A phenylalanine on a strand of arsenate reductase ArsC, from a Betaproteobacteria bacterium, marks the site addressed here by a 64-residue minibinder. Every structure and outcome below is computed, coming from a prediction of how well the two proteins fit together, with nothing measured.

The target: MNVLFVCEDNCALSLMAESILATLGNGRFRAYSAGCAPASAARRHVVEFLARHHMHTTGLHPKSLERARREAPPMDFIITLADAAADENFADWPGAPFVAHWNVHEEDDDPASEATQREIFWTLWRRIKIFASLPQGTLNRRALERRAVTLEASYL

The starting binder, which is the first lead: QSRSVRVDRPGKTPDEEEAEAILLFLAAELQGEIPKGKTIEIDLSEVAGKSVEELIEYLKKKIQ

Folding the sequences together gives this model.
């Protein structure tokens, strides 16, 4: 499955999400990211934090939505991590991806602060761990329920 | 016109985070029933701690 994470500048939040899914996806997922207004470089503290937590960091770089649309394979999912990204039109994106809008921080939090970005990392890690562990394709209620129980136990 | 799902806030508890992740997959499996251009709005307080069957019924009601 191919998953595109989108935020505004593609230098922190969407790179964290790409890194986490690339690490936890166990070969079932291919992770990508893009920004609606990409920065020039990944934030250094973000790349260092990901590496410290044993997440993949090779090749993490900001890129535009236009470049991602042109260069990446067809997508199965697009997941937006910021309001600016949620306002983008993903109609006719290659692969006809399902679009989800994730809220990853409280409204009062500053998403640019390093402390908030560390908290967002753990929010993303927990969600992506669950997402990557669920069965693909046809619904299997027993498989979903078994995974839900496993995920709950791992929180402890 | 894409079909999408939106969650009203970040999940704060394990039950909320679990429901959010399960609902994403269930919504993707049911996307053929979602009208083009429609966004399904999810209230996390309504879904936390529900079974998979209850979450499927919740989504079907939201789609209709």
């Amino acid at each position: 499955m191919n998953v595109l994470f989108v935020c505004e500048d593609n230098c922190a939040l969407s790179l964290m999400a790409e890194s986490i899914l690339a690490t936890l996806g166990n070969g079932r997922f291919r992770a990508y990211s893009a920004g609606c207004a990409p920065a020039s470089a990944a934030r250094r503290h973000v790349v260092e934090f990901l590496a410290r937590h044993h997440m993949h960091t090779t090749g993490l770089h900001p890129k535009s939505l236009e470049r991602a649309r042109r260069e990446a394979p067809p997508m199965d999912f697009i997941i937006t991590l910021a309001d600016a990204a949620a306002d983008e039109n993903f109609a006719d994106w290659p692969g006809a991806p399902f679009v989800a809008h994730w809220n990853v921080h409280e409204e009062d939090d500053d998403p640019a602060s390093e402390a908030t970005q560390r908290e967002i990392f753990w929010t993303l890690w927990r969600r992506i761990k669950i997402f990557a562990s669920l069965p693909q394709g046809t619904l299997n209620r027993r498989a979903l329920e078994r995974r839900a129980v496993t995920l709950e136990a791992s929180y402890l | 016109q894409s079909r999408s799902v939106r969650v009203d806030r970040p999940g704060k508890t394990p039950d909320e985070e679990e429901a959010e992740a399960i609902l994403l997959f269930l919504a993707a499996e049911l996307q053929g029933e979602i009208p083009k251009g429609k966004t399904i709005e999810i209230d996390l307080s309504e879904v936390a701690g529900k079974s998979v069957e209850e979450l499927i019924e919740y989504l079907k009601k939201k789609i209709q």

In the binder, strand residue Val5 rests on target Phe98 and Ala100, while Glu17, on the first helix, forms a salt bridge with target Arg126. Is Val5Ile/Glu17Leu predicted to outperform the start? Yes, by a wide margin, and it becomes the current lead. Ile5 keeps valine's contacts, including backbone pairing with target Val99 and His101. Leu17 lies against target Arg126, Arg127 and Ile130, suggesting that nonpolar packing suits this spot, though either substitution could be responsible.

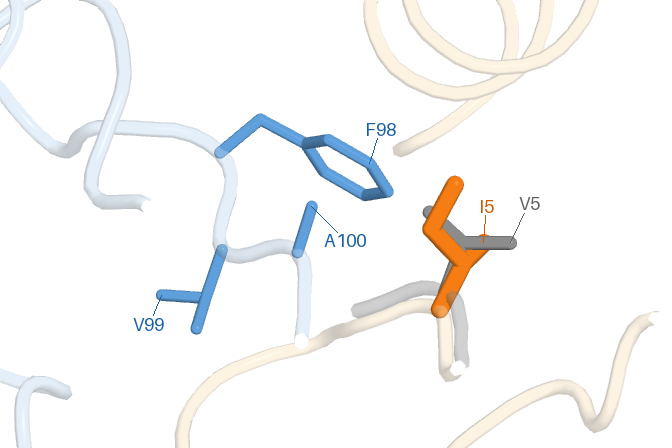
Val5Ile beside target Phe98, Val99 and Ala100, with the old side chain gray, the new one orange and target residues blue. In every panel, a dashed line is a polar contact in that particular model; the text follows the consensus of the predictions, so the two can differ.

The binder's loop residue Asp8 makes a backbone hydrogen bond to target Asn103. On its first helix, Phe25 touches target Met1, Phe77, Phe131 and Leu134, and Ala28 meets target Phe77 and Phe98. Should we expect Asp8Pro/Phe25Leu/Ala28Val to boost binding? No, expect a steep decline. Pro8 loses the hydrogen bond, Leu25 loses target Met1 and Phe77, and Val28 loses target Phe98. Any of these losses could contribute.

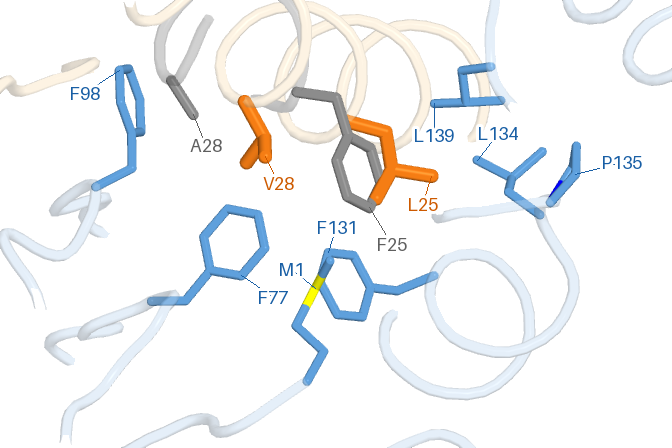
Phe25Leu and Ala28Val among target Met1, Phe77, Phe98, Phe131 and Leu134.

Binder Pro10 sits in a loop against target Asn103, Val104 and Thr123. Along the first helix, Glu20 pairs with target Arg127, and Glu29 has no lasting partner. Would Pro10Lys/Glu20Asp/Glu29Val disrupt predicted binding? Yes, severely. The candidate cannot be placed reliably, so its contacts offer no explanation, though a looser loop or a shortened acid is plausible.

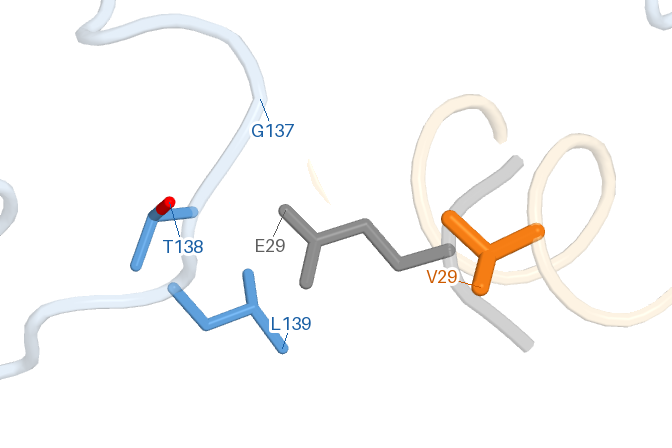
Glu29Val, laid onto the current lead's pose, near target Gly137, Thr138 and Leu139.

Binder Ala28 and its helix neighbour Gln31 both touch target Phe98. Is Ala28Asp/Gln31Leu predicted to strengthen or weaken binding? To weaken it greatly. No dependable arrangement emerges, but pressing a carboxylate against aromatic rings would probably be costly.

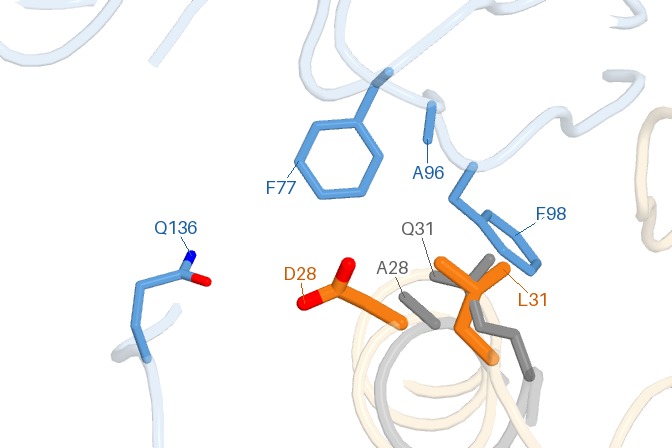
Ala28Asp and Gln31Leu near target Phe77, Ala96 and Phe98.

Binder Glu20 holds target Arg127, and binder Phe25 occupies the hydrophobic patch around target Phe131. What is the expected effect of Glu20Gly/Phe25Tyr? Much diminished binding. Gly20 gives up the salt bridge. Tyr25 leaves target Met1, Phe77 and Phe131, instead hydrogen bonding to the target backbone at Pro135 and Gly137. Its hydroxyl may draw the ring out of the patch, while glycine may also destabilize the helix.

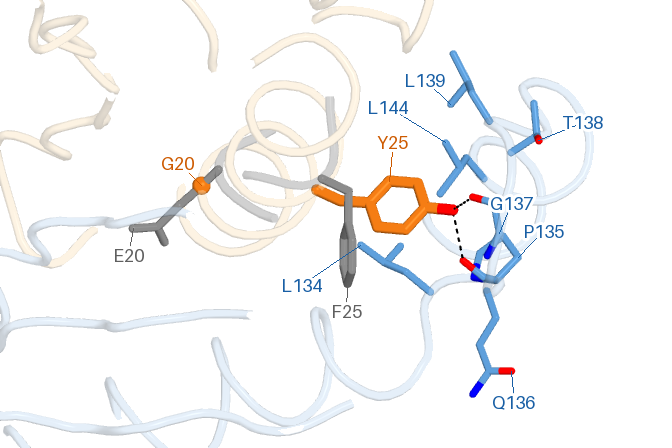
Phe25Tyr and Glu20Gly, with target Leu134, Pro135, Gly137 and Leu144.

Ser4, on the binder's first strand, touches target Val99 and hydrogen bonds to target His101. Leu24, on its first helix, nestles among target Phe77, Phe98 and Phe131. Does Ser4Thr/Leu24Phe outperform the current lead in prediction? No, it falls far short, with no trustworthy placement. Another ring may overcrowd this aromatic pocket, although threonine's part is unknown.

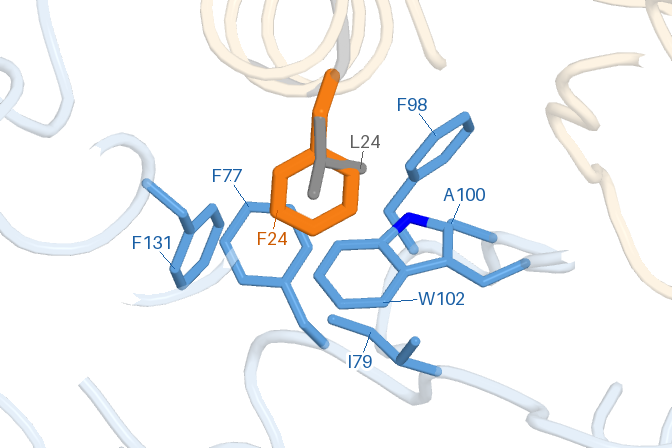
Leu24Phe, laid onto the current lead's pose, among target Phe77, Phe98, Trp102 and Phe131.

Binder Leu17 spans target Arg126, Arg127 and Ile130, Glu18 beside it grazes that same Ile130, and Val52 on the second helix contacts target Leu144. Is Leu17Ile/Glu18Ala/Val52Leu likely to boost binding? No, a large drop is predicted. Ala18 and Leu52 keep their predecessors' contacts, but Ile17 loses target Ile130. Branching closer to the backbone may spoil the fit, though this substitution is not isolated.

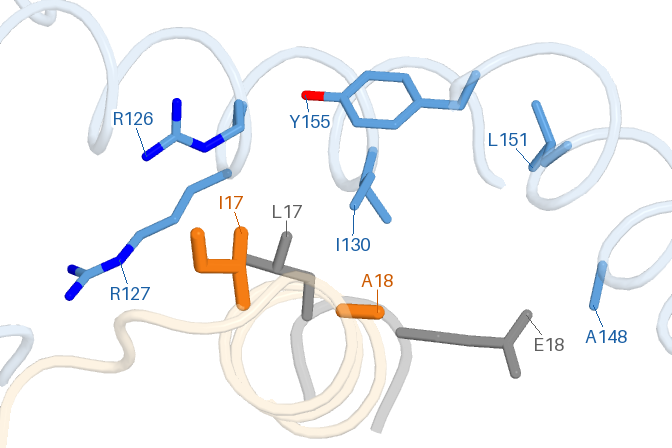
Leu17Ile and Glu18Ala near target Arg126, Arg127 and Ile130.

Binder Ala28 faces target Phe77 and Phe98, while Thr39, on the second strand, only brushes target His101. Would Ala28Asp/Thr39Glu disrupt binding in the model? Yes, badly, leaving the complex uncertain. The same result with a different accompanying substitution strengthens the suspicion that charge is unwelcome at binder position 28.

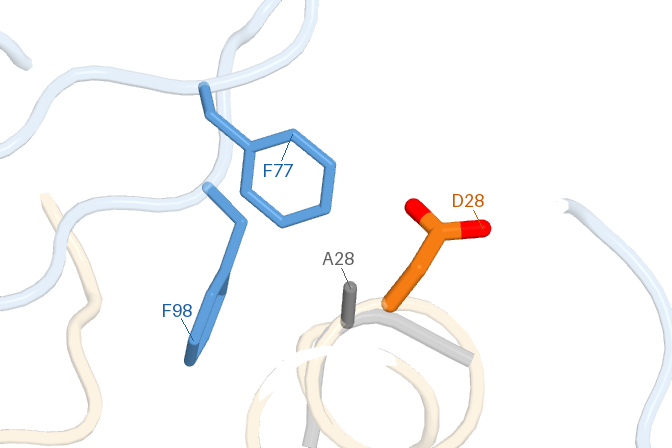
Ala28Asp, laid onto the current lead's pose, beside target Phe77 and Phe98.

Binder Glu20 reaches target Arg127, whereas binder Glu29 holds nothing steadily. Which way is Glu20Asp/Glu29Arg predicted to move binding? Sharply downward, with no reliable geometry to inspect. Alongside the earlier aspartate and glycine candidates, this suggests that the salt bridge needs glutamate's length, though position 20 never changes alone.

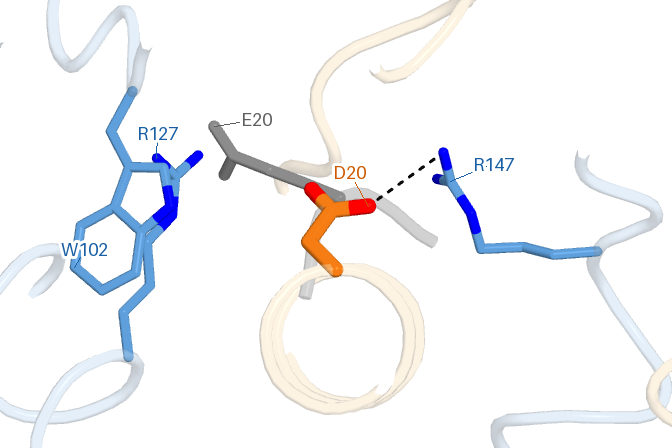
Glu20Asp near target Trp102, Arg127 and Arg147.

Pro14, early in the binder's first helix, has no steady target contact, and Ala28 lies against target Phe77 and Phe98. What effect is expected from Pro14Glu/Ala28Ile? A large loss of binding. Glu14 skims target Arg126 and Ile130, while Ile28, like valine before it, loses target Phe98. Even nonpolar replacements seem too bulky for alanine's space.

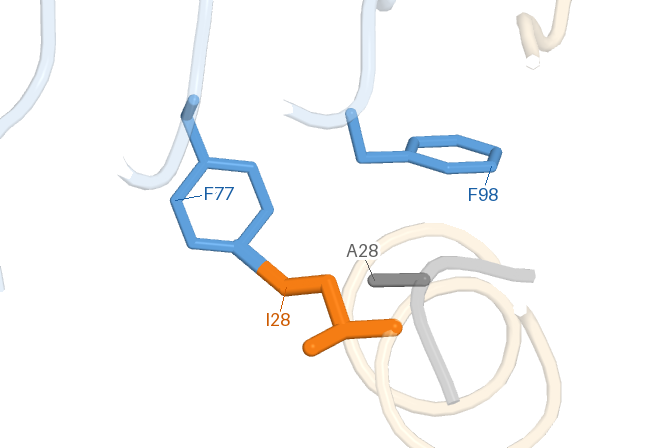
Pro14Glu's companion substitution, Ala28Ile, beside target Phe77 and Phe98.

Binder Ser2, in the opening loop, lightly touches target Phe90, Ala91 and Val99, and binder Phe25 fills its hydrophobic patch. Is Ser2Ala/Phe25Leu predicted to beat the current lead? No, it trails far behind. Ala2 settles against target Phe90 and Ala91, but Leu25 again loses target Met1 and Phe77. Leucine and tyrosine both forfeit these contacts, so phenylalanine's shape and nonpolar tip probably matter.

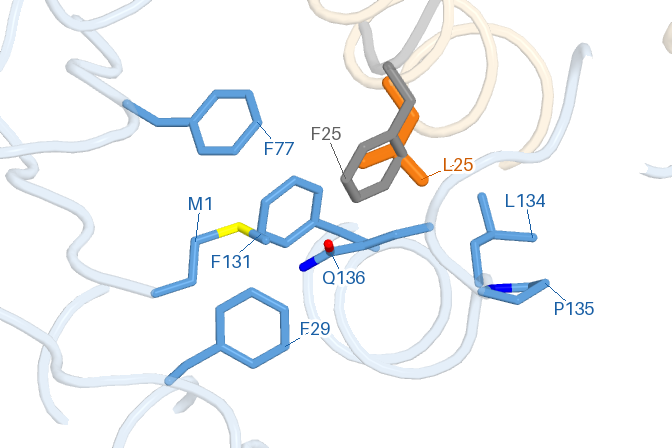
Phe25Leu among target Met1, Phe77, Phe131 and Leu134.

Neither Pro14 on the binder's first helix nor Ile56 on its second makes a lasting target contact. Should we expect a boost from Pro14Glu/Ile56Phe? Yes, a clear gain is predicted, and this becomes the current lead. Glu14 merely grazes target Ile130, while Phe56 reaches target Leu144. Binder Glu29 now engages target Asn140 and Arg141, and binder Glu33 forms a salt bridge with that arginine. The larger ring plausibly helps seat this edge. Pro14Glu's presence here also points to Ala28Ile as the earlier liability.

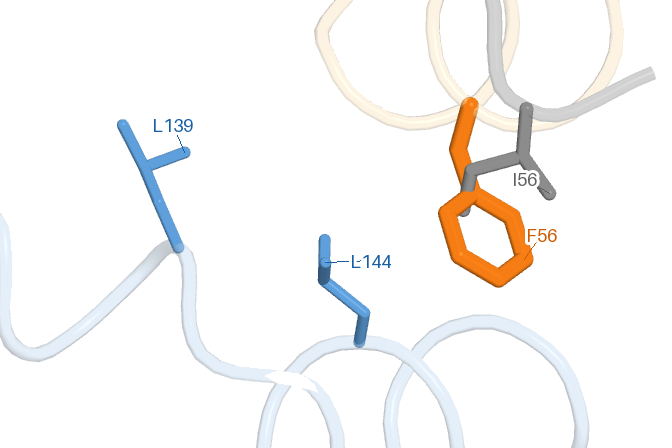
Ile56Phe near target Leu139 and Leu144.

Binder Ile5 rests on target Phe98 and Ala100, and Glu33, late in the first helix, pairs with target Arg141. Would Ile5Trp/Glu33Tyr disrupt predicted binding? Yes, heavily. Trp5 retains isoleucine's contacts, but binder Ser4 and Val7 lose their hydrogen bonds to target His101. Tyr33 trades the salt bridge for contact with target Glu152. Both a strand displaced by bulk and the missing charge pair are possible causes.

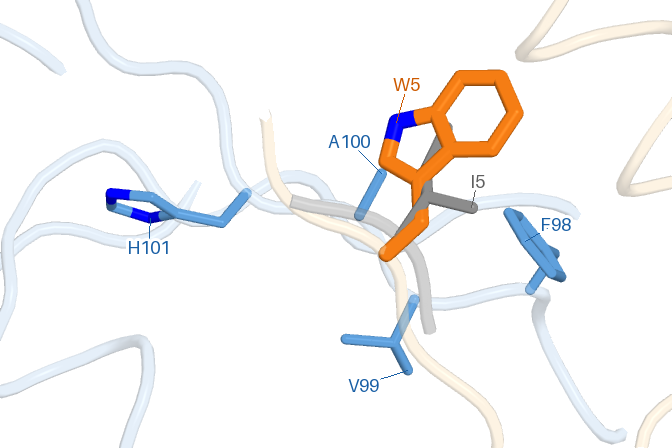
Ile5Trp beside target Phe98, Val99, Ala100 and His101.

The binder's strand residue Val7 pairs through its backbone with target His101, and loop residue Arg9 brushes target Asn103 and Arg127. Is Val7Ile/Arg9Asn predicted to strengthen or weaken binding? To weaken it substantially. Ile7 keeps the pairing, Asn9 has no steady partner, and binder Pro10 slips off target Val104 and Thr123. The loop may shift, but these modest changes hardly explain so large a decline.

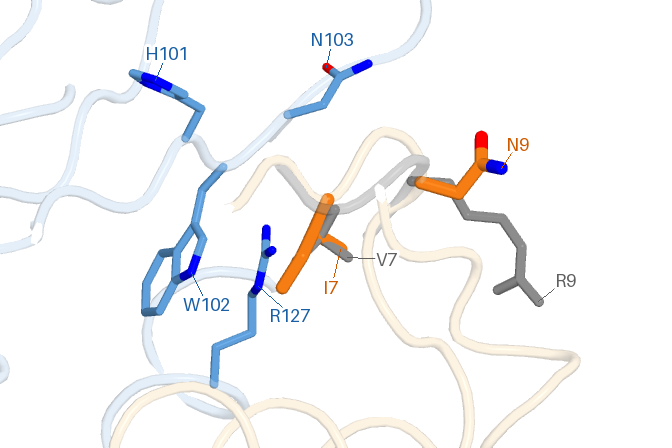
Val7Ile and Arg9Asn near target His101, Trp102, Asn103 and Arg127.

In the current lead, Ser2 hydrogen bonds to the target backbone at Phe90 and Ala91, helix residue Ala27 touches target Phe98, and Glu33 pairs with target Arg141. What is the expected effect of Ser2Asn/Ala27Gly/Glu33Asp? Clearly enhanced binding, making it the current lead. Asn2 adds a hydrogen bond to the backbone of target Glu88 and packs against target Asn89 and Phe90. Gly27 largely releases target Phe98, Asp33 keeps the salt bridge, and binder Leu24 shifts toward target Ala100 and Trp102. Asparagine's amide may suit the loop's backbone, though no substitution earns sole credit.

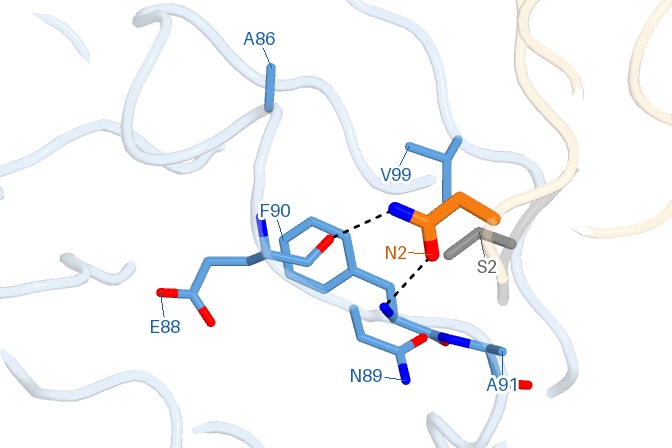
Ser2Asn beside target Glu88, Asn89, Phe90 and Ala91.

Binder Arg9 skims target Asn103 and Arg127, and binder Gln31 touches target Phe98. Binder Glu29 lies along target Leu139, Asn140 and Arg141, hydrogen bonding to the arginine's backbone. Does Arg9Asn/Glu29Ala/Gln31Lys come out ahead of the current lead? No, its predicted binding is plainly weaker. Asn9 stays peripheral, and Lys31 adds a hydrogen bond to the backbone of target Ala96. Ala29 loses its own hydrogen bond and target Leu139, which may outweigh that gain.

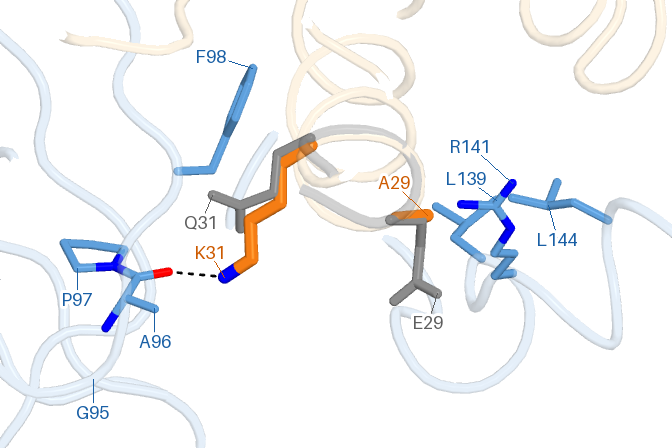
Glu29Ala and Gln31Lys near target Ala96, Phe98, Leu139 and Arg141.

The best design overall carries Ser2Asn/Val5Ile/Pro14Glu/Glu17Leu/Ala27Gly/Glu33Asp/Ile56Phe. It is predicted to bind far better than the start, with a confidently modelled interface.

Its sequence: QNRSIRVDRPGKTEDELEAEAILLFLGAELQGDIPKGKTIEIDLSEVAGKSVEELFEYLKKKIQ

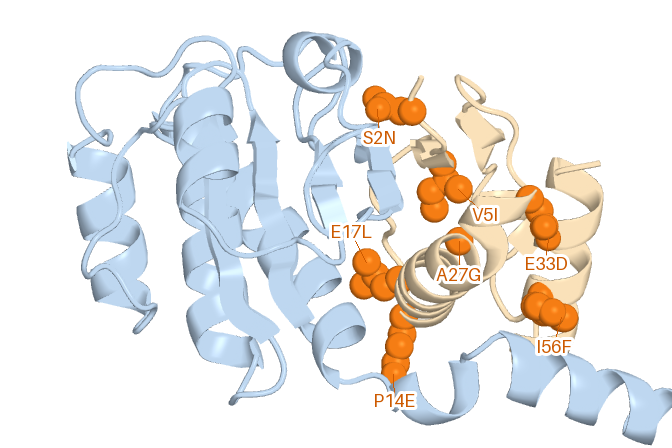
The final complex, with the target pale blue, the binder pale orange and side chains that differ from the start as orange spheres.

Since every candidate combines substitutions, preferences at single positions remain inferences. The predictions favor a binder strand paired with target Val99 and His101, carrying Ser4, Val7 and a medium aliphatic residue such as Ile5, flanked by Asn2 and Pro10. On the first helix they favor Leu17 against target Ile130, Leu24 and Phe25 in the hydrophobic patch around target Phe131, and a small Ala28 against target Phe77 and Phe98.

Around that core, they favor binder Glu20 reaching target Arg127, binder Glu29 and an acid at position 33 engaging target Arg141, and binder Phe56 covering target Leu144. They argue against bulk or charge at binder position 28, large rings at 5 or 24, leucine or tyrosine at 25, and a shorter side chain at 20.